# Side-chain swaps in a nanobody against a heparinase II/III-like domain

The target is a heparinase II/III-like C-terminal domain-containing protein from Caulobacteraceae; the sequence used may be a single domain of it. The binder is a 120-residue nanobody. All structures and binding outcomes here are computed, and none comes from an assay.

Target sequence: MAIRFHLAPNVRATIARDQRSVLIQGPTTPAWWLRNDAAEVAIEHSVHYEDGLPRQTSQVVLRARAPAGAGARIRWKLAQVPPQA

Starting nanobody: QVQLQESGGGLVQAGGSLRLSCAASGSISRILMMGWYRQAPGKEREFVAGILLRIITVYADSVKGRFTISRDNDTVYLQMNSLKPEDTAVYYCAAAVKDLGDFGLESDYWGQGTQVTVSS

Predicted complex (target, then binder):
């Protein structure tokens, strides 16, 4: 099972040193932490089609261990990074 | 104190398209994320797609490449293309303040649902 977070153009994702939290930074908004309990966290290249034209984007991919059946899920939370005073 | 009103459901043949809309009203200034869930007969409710402002979109694997979520102010849309009979479900709009999806399948506010039926 995987959950994919598709980032808008000009939004960047960085996997933190704990190899679990992901910092997501947009051009005009505060940064966000993506906290999760996934077995694997990766940043993958992606293409988004808009008006029939491809746009280069990135996605954050959260993967569970290959669990089968009901009850398998990935817990995740998006939390705003506090602004610096 | 947030109300969500879905529209755009209906009957469509396989391969067709539908566009769902969800308008949010009430105490909406704290809404950070909106999204869609669905529940088919005999199945548990499942996450379909979500959007944080206009910077993050999230899709379930089963709808990737076919569905597109977008947001215009306090209205969220789900464009559903290449529909399959297995997409038949009641689709629910959902909204969360700050912490959408702490458990991946939960939200703070829910709409009443709109039926989507895809015939073969």
């Amino acid at each position: 099972m995987a959950i994919r977070f598709h980032l808008a153009p000009n939004v960047r994702a960085t996997i933190a040193r704990d190899q679990r939290s992901v910092l997501i930074q947009g051009p005009t908004t505060p940064a966000w932490w993506l906290r999760n309990d996934a077995a694997e966290v990766a940043i993958e290249h992606s293409v988004h089609y808009e008006d029939g034209l491809p746009r280069q984007t990135s996605q954050v991919v959260l993967r569970a261990r290959a669990p089968a059946g009901a009850g398998a899920r990935i817990r995740w939370k998006l939390a705003q990074v506090p602004p610096q005073a | 104190q947030v109300q969500l009103q879905e529209s755009g459901g209906g009957l469509v043949q396989a391969g067709g398209s539908l566009r769902l809309s969800c308008a949010a009203s009430g105490s909406i200034s704290r809404i950070l994320m909106m999204g869609w869930y669905r529940q088919a007969p005999g199945k548990e409710r499942e996450f379909v797609a979500g959007i944080l402002l206009r910077i993050i979109t999230v899709y379930a694997d089963s709808v990737k490449g076919r569905f597109t979520i977008s947001r215009d102010n306090d209205t969220v849309y789900l464009q559903m293309n290449s529909l399959k009979p297995e997409d038949t479900a009641v689709y629910y709009c959902a909204a969360a303040v700050k912490d959408l999806g702490d458990f991946g399948l939960e939200s703070d506010y829910w709409g009443q649902g709109t039926q989507v039926t895809v015939s073969s």

The site is mostly β-strand. In the starting model, the nanobody's CDR2 loop lies along target residues Phe5 to Ala8, CDR1 and CDR2 both touch target Trp32, and CDR3 meets target Arg73 to Lys77. Numbering is sequential along each chain and follows no antibody scheme. Each mutant is built from the current lead, initially the starting nanobody, and compared with it.

## 1. Leu32Ile

In silico, Leu32Ile should leave affinity about the same. Both isomers pack against target Trp32 from CDR1, which suggests that either hydrophobic shape suits the indole ring. The swap is not kept.

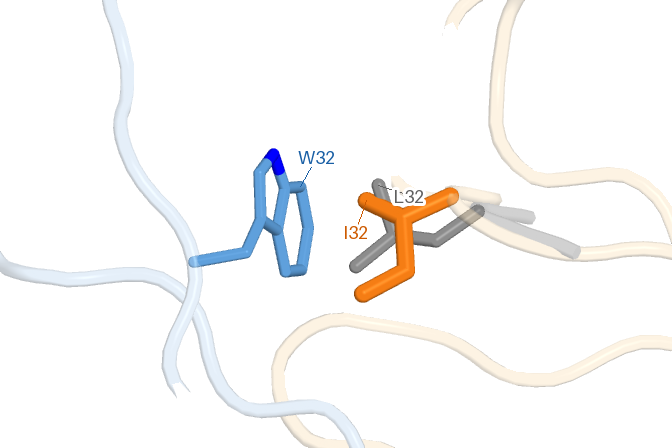
Leu32Ile beside target Trp32, with the old side chain gray, the new one orange and target residues blue. Here and below, any dashes link polar atoms that lie close in one sampled model; the text follows the consensus of the predictions, so the two can differ.

## 2. Ile55Pro, Lys98Arg and Gly101Ala

Swap in Ile55Pro, Lys98Arg and Gly101Ala, and the nanobody ends up a far weaker predicted binder, with no reliable pose. Ile55 normally packs on target Val11 and shares a backbone hydrogen bond with target Ala8, while the two CDR3 residues make little contact. Proline restricts the backbone and lacks an amide hydrogen, making it a plausible but unproven cause.

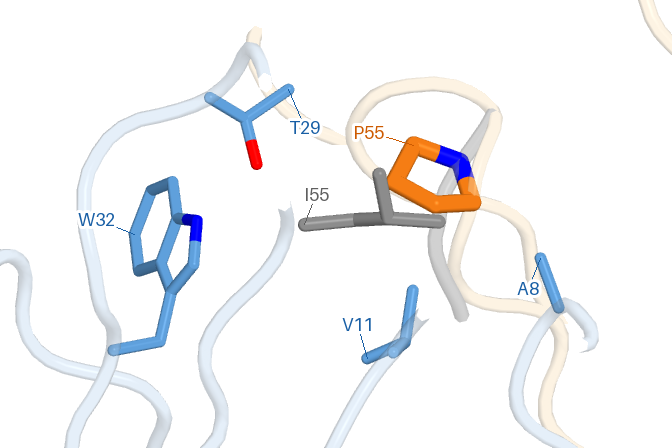
Ile55Pro with target Ala8, Val11, Thr29 and Trp32.

## 3. Asp102Gly

The model's verdict on Asp102Gly is essentially unaltered binding. Asp102 shares a backbone hydrogen bond with target Trp76, whereas glycine only grazes target Lys77. Binder Phe47 gains packing on Trp76, which may offset the loss. The current lead stays.

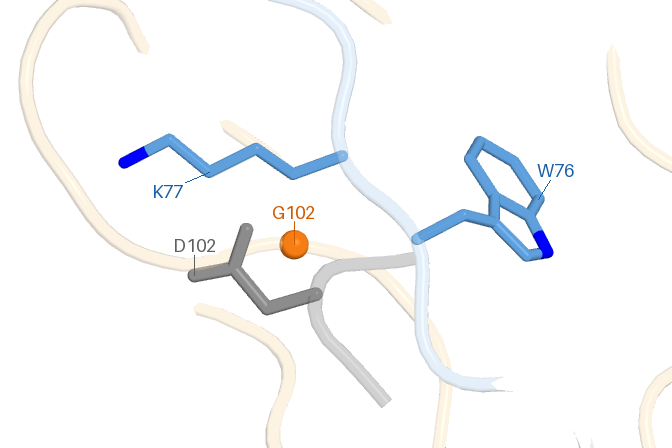
Asp102Gly with target Trp76 and Lys77.

## 4. Ile56Pro and Leu100Ser

Consider Ile56Pro with Leu100Ser, a pair predicted to worsen binding sharply. No dependable pose emerges. In the current lead, Ile56 nestles among target Phe5, Leu7 and Ile24, while Leu100 merely brushes target Trp76. Disruption of that hydrophobic cluster is the likelier explanation, though the swaps are not separated.

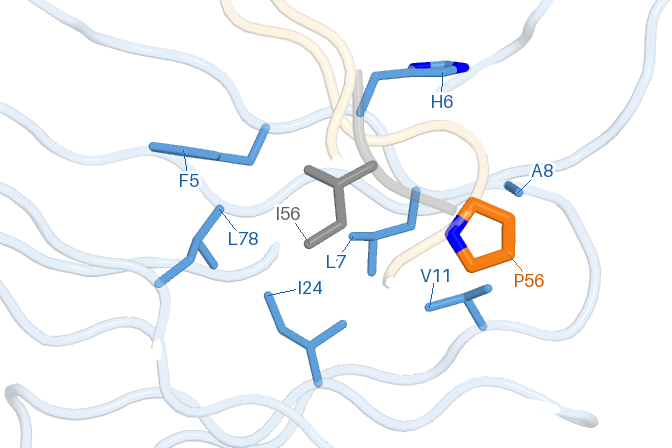
Ile56Pro laid onto the earlier pose, with target Phe5, Leu7, Ile24 and their neighbors.

## 5. Val58Asp

Against the target, Val58Asp makes for a much worse predicted binder that finds no convincing pose. Val58 rests on target Phe5. A carboxylate there would probably have to shed water without finding a polar partner on the aromatic ring.

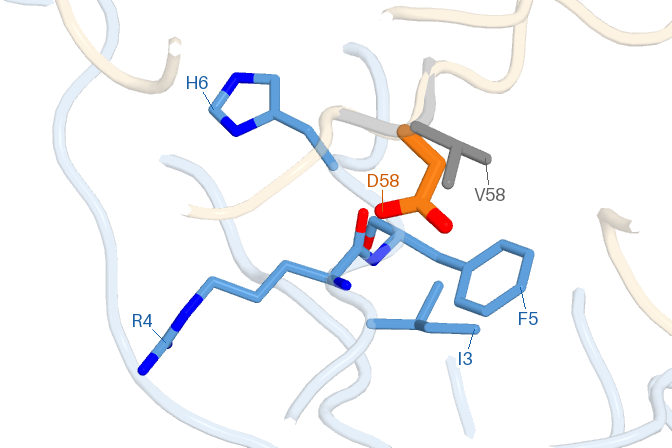
Val58Asp laid onto the earlier pose, with target Ile3, Arg4, Phe5 and His6.

## 6. Leu32Val and Glu106Thr

What Leu32Val and Glu106Thr do together is boost predicted binding. The shorter valine still packs on target Trp32, and binder Met33 joins it. Binder Phe47 and Tyr59 gain packing on target Trp76 and His6, but both also do so with Leu32Ile, to no benefit. Neither residue at position 106 holds a steady contact, so the source of the gain is unclear. This mutant becomes the current lead.

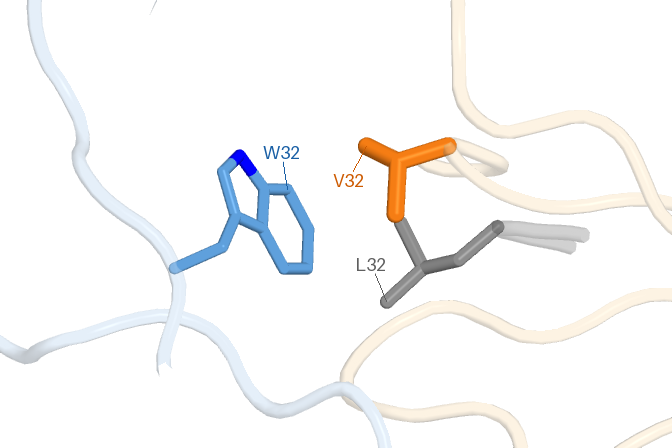
Leu32Val beside target Trp32.

## 7. Val32Asp, Thr57His and Asp99Gly

In silico, Val32Asp, Thr57His and Asp99Gly should lower affinity. Aspartate at position 32 gives up the packing on target Trp32, and glycine at 99 removes a salt bridge to target Lys77; either loss could contribute. His57 retains the hydrogen bond to target His6, which runs between backbones and needs no particular side chain.

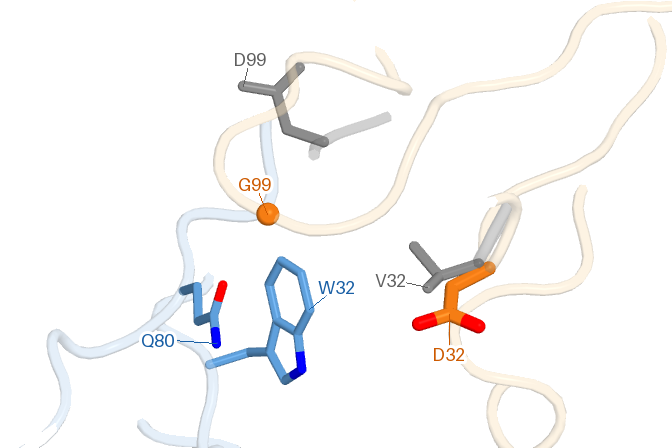
Asp99Gly and Val32Asp with target Trp32 and Gln80, the old binder laid onto the new pose.

## 8. Ile56Ser and Tyr59Arg

With Ile56Ser and Tyr59Arg swapped in, the nanobody ends up much weaker in the model. Serine hydrogen-bonds to the backbone of target His6 and touches target Leu7, but loses isoleucine's packing on target Phe5, Ile24 and Leu78. Arg59 gives up tyrosine's packing on His6 and brings a positive charge near target Arg4. The new hydrogen bond appears to be poor compensation.

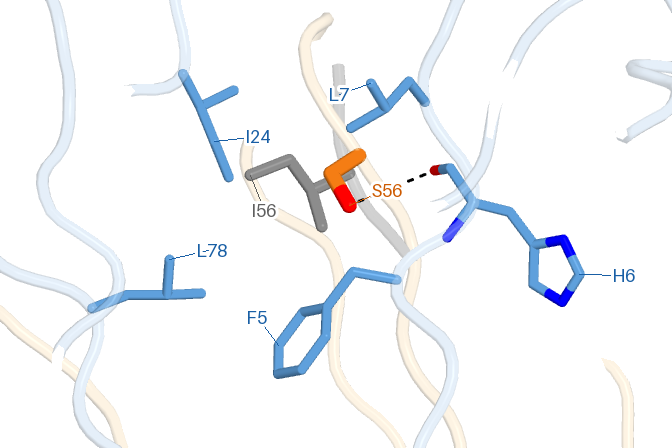
Ile56Ser with target Phe5, His6, Leu7, Ile24 and Leu78.

## 9. Ile56Tyr, Asp99Pro and Phe103Tyr

For Ile56Tyr, Asp99Pro and Phe103Tyr, the model reports severely impaired binding and no trustworthy pose. Tyrosine may be too bulky for the hydrophobic patch that holds Ile56. However, proline also removes the salt bridge to target Lys77, and Phe103, which lies against target Arg75, acquires a hydroxyl, so the cause remains open.

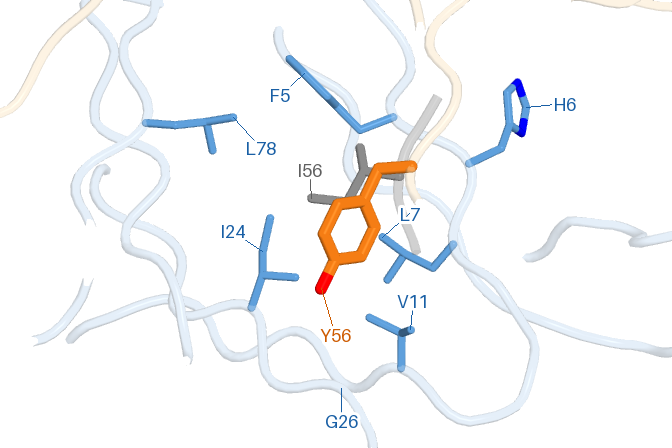
Ile56Tyr with target Phe5, Leu7, Ile24, Leu78 and nearby residues.

## 10. Arg54Tyr, Tyr59Ile and Leu100Met

Consider Arg54Tyr, Tyr59Ile and Leu100Met, which together tend to leave predicted binding alone. Position 54 only skims target Ala8 before and after, and Met100 preserves leucine's backbone hydrogen bond with target Leu78. Ile59 loses the packing on target His6 at no apparent net cost. None of the swaps is kept.

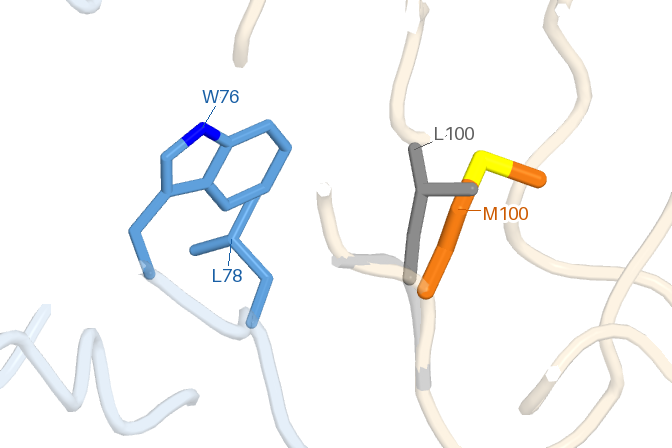
Leu100Met with target Trp76 and Leu78.

## 11. Met33Arg, Arg54Gly and Phe103Pro

Against the target, Met33Arg, Arg54Gly and Phe103Pro make for a far worse binder in the model. Arg33 abandons methionine's packing on target Trp32 and Leu78, Gly54 has no steady contact, and Pro103 sits on target Trp76 in place of Arg75. Glycine and proline may also reshape their loops, but no single swap can be blamed.

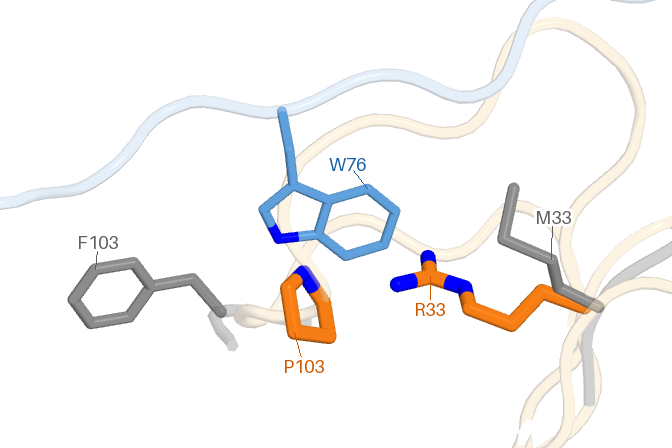
Phe103Pro and Met33Arg with target Trp76, the old binder laid onto the new pose.

## 12. Asp99Met and Asp102Thr

The net effect of Asp99Met and Asp102Thr is to leave predicted binding much as it was, although the pose shifts. Met99 trades the salt bridge with target Lys77 for packing on target Trp32 and Leu78 and a backbone hydrogen bond with Leu78. Thr102 loses aspartate's hydrogen bonds to target Trp76, and binder Val32 and Met33 leave Trp32. Gains and losses seem to cancel, and the current lead stays.

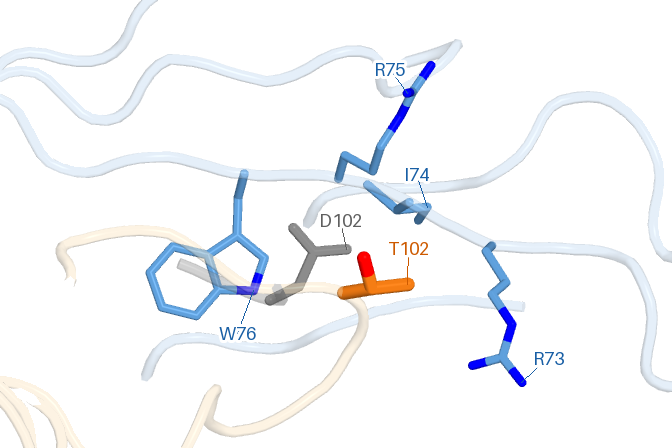
Asp102Thr with target Arg73, Ile74, Arg75 and Trp76.

## 13. Tyr59Leu

In silico, Tyr59Leu should not appreciably alter affinity. Leucine drops the packing on target His6 and has only glancing contact with target Ile3 and Arg4. As with Ile59, the aromatic ring looks dispensable. The swap is not kept.

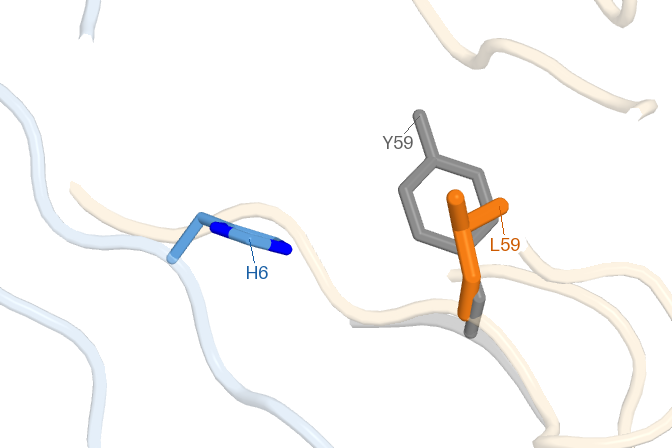
Tyr59Leu beside target His6.

## 14. Val32Leu and Met33Arg

Swap in Val32Leu and Met33Arg, and the nanobody is predicted to bind about as well as the current lead, which stays. Both CDR1 positions lose steady contact, but CDR2 seems to compensate: Leu53 takes up target Trp32, and Leu52 moves to target Phe5 and Trp76. Arg33 is therefore unlikely to explain the large drop in mutant 11 by itself.

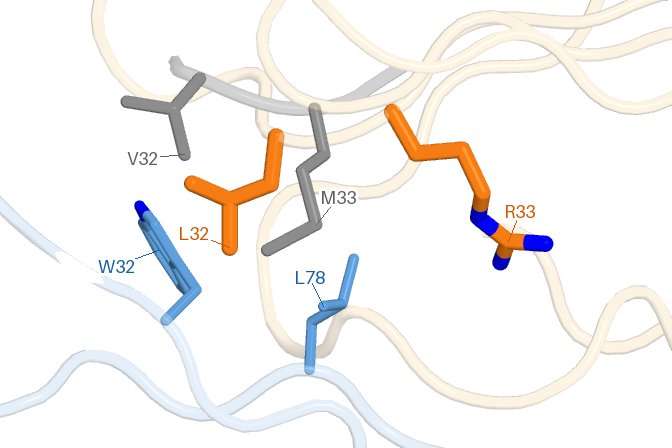
Met33Arg and Val32Leu with target Trp32 and Leu78.

## 15. Leu52Thr, Ile55Thr and Tyr59Asp

Model output for Leu52Thr, Ile55Thr and Tyr59Asp shows greatly impaired binding, with no settled pose. In the current lead, Leu52 packs on target Trp32 and Leu78, Ile55 on target Val11, and Tyr59 on target His6. Making all of them smaller and more polar probably strips too much nonpolar surface from CDR2.

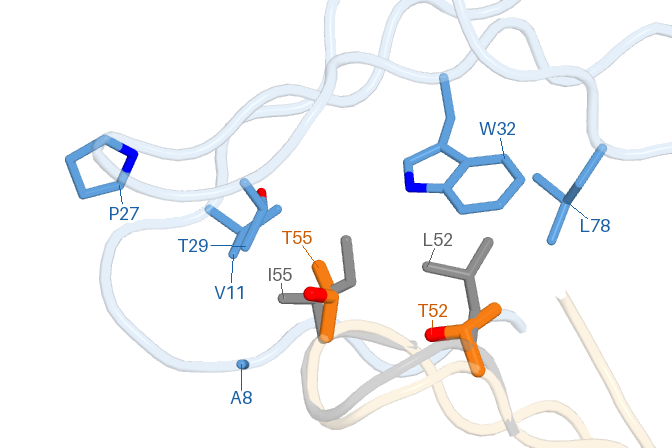
Ile55Thr and Leu52Thr with target Ala8, Val11, Trp32, Leu78 and nearby residues.

## 16. Lys98Arg, Asp99Glu and Asp102Tyr

Consider Lys98Arg, Asp99Glu and Asp102Tyr, which are expected to worsen binding. Arg98 loses a backbone hydrogen bond with target Gln80, Glu99 fails to keep the salt bridge to target Lys77, and Tyr102 loses the hydrogen bonds to target Trp76. Conserving charge at positions 98 and 99 does not preserve their contacts here, perhaps because the larger side chains displace CDR3.

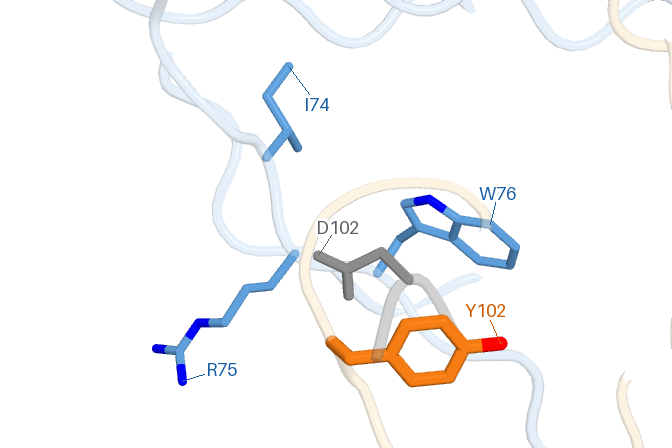
Asp102Tyr with target Ile74, Arg75 and Trp76.

## 17. Val58Ala

Against the target, Val58Ala makes for a better predicted binder. Alanine keeps the contact with target Phe5 and releases target Trp76. Binder Tyr59 and Asp61 gain backbone hydrogen bonds with target Arg4 and Ala2, respectively, and binder Phe47 packs on target Ile3. A smaller side chain that is still nonpolar, unlike aspartate, probably lets the two strands pair more closely. This mutant becomes the current lead.

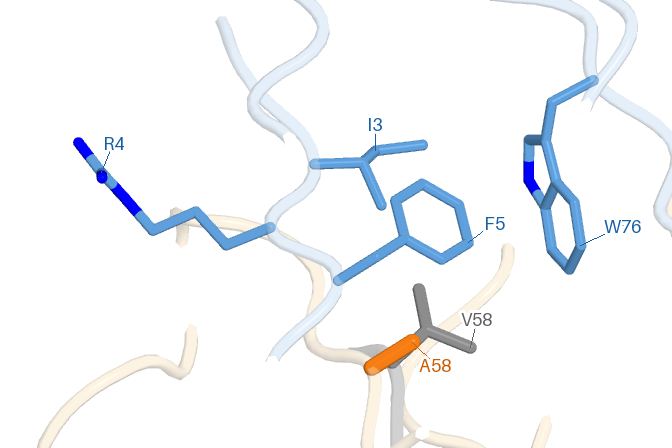
Val58Ala with target Ile3, Arg4, Phe5 and Trp76.

## 18. Arg54Met

What Arg54Met does is reduce predicted binding. Both side chains make only marginal contact with target Ala8, so local contacts do not explain the result. Farther away, binder Asp102 loses a hydrogen bond to the backbone of target Trp76, and binder Phe103 leaves target Lys77, suggesting an indirect effect.

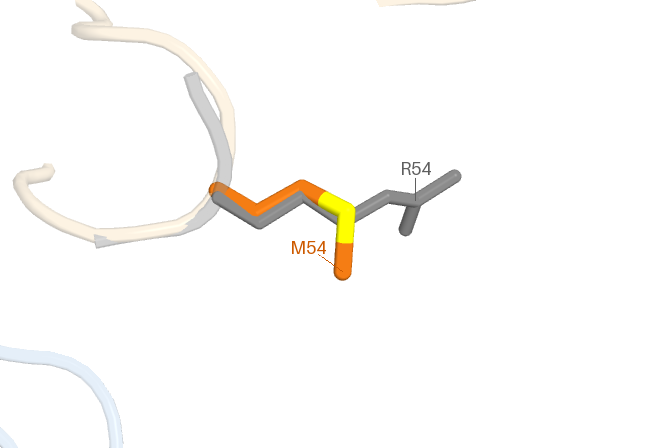
Arg54Met, with no target residue close enough to be drawn.

## 19. Met33Phe, Ala96Gln and Phe103Thr

In silico, Met33Phe, Ala96Gln and Phe103Thr should raise affinity. The pose shifts, and Phe33 packs on target Trp76, whereas methionine lay on target Leu78. Gln96 reaches the target where alanine had no steady contact, packing on Trp76 and Lys77 and hydrogen-bonding to the Leu78 backbone. Thr103 gives up target Arg75 and Lys77 and just grazes target Pro82. The new aromatic and polar contacts plausibly outweigh that loss, but the credit belongs to the set, which is kept.

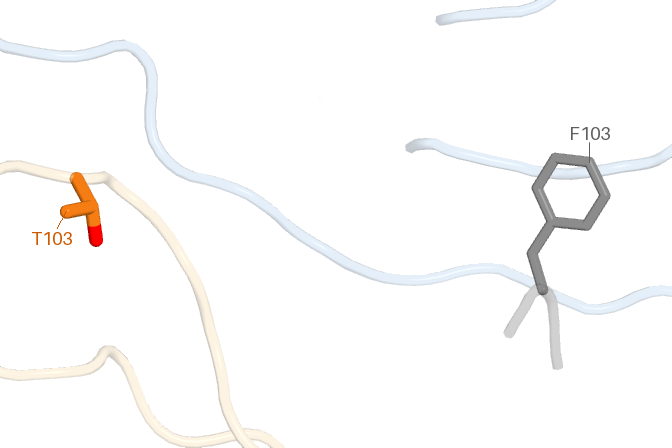
Phe103Thr, with the old binder laid onto the new pose and no target residue close enough to be drawn.

## The final design

Mutant 19 is the best design overall, with a confidently modelled interface and far better predicted binding than the start. It carries Leu32Val, Met33Phe, Val58Ala, Ala96Gln, Phe103Thr and Glu106Thr.

Final nanobody: QVQLQESGGGLVQAGGSLRLSCAASGSISRIVFMGWYRQAPGKEREFVAGILLRIITAYADSVKGRFTISRDNDTVYLQMNSLKPEDTAVYYCAAQVKDLGDTGLTSDYWGQGTQVTVSS

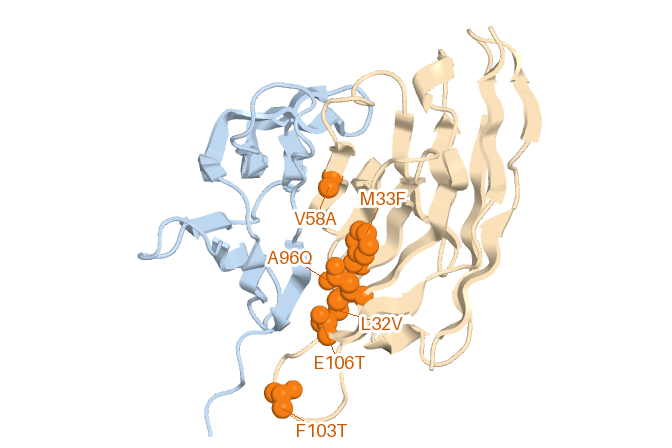
The final complex, with the target pale blue, the binder pale orange and side chains that differ from the start shown as orange spheres.

## What the target wants from a binder

The predictions favor a binder that pairs with the target's N-terminal strand, through backbone hydrogen bonds from binder positions 55, 57, 59 and 61 to target Ala8, His6, Arg4 and Ala2. Position 58 does best with a small nonpolar side chain against target Phe5. Isoleucine suits position 56, among target Phe5, Leu7 and Ile24: every mutant replacing it fares far worse, although each carries other swaps. Position 59 accepts aliphatic residues as well as tyrosine.

The models also favor hydrophobic cover for target Trp32, Trp76 and Leu78, supplied by binder Val32, Phe33, Phe47, Leu52 and Leu53, with Ile55 covering target Val11. Around this core, binder Gln96 and Thr106 hydrogen-bond to the target Leu78 backbone. Acidic binder residues meet the target's positive charges, Glu44 with Arg73, Asp61 with Arg4 and Asp108 with Lys77, though these pairs are not tested by swaps.

The clearest things to avoid are aspartate at position 58 and methionine at 54, each predicted to weaken binding alone. Combined swaps also argue, less directly, against proline in CDR2, polar replacements for its hydrophobic residues, and breaking CDR3's polar contacts without supplying new ones.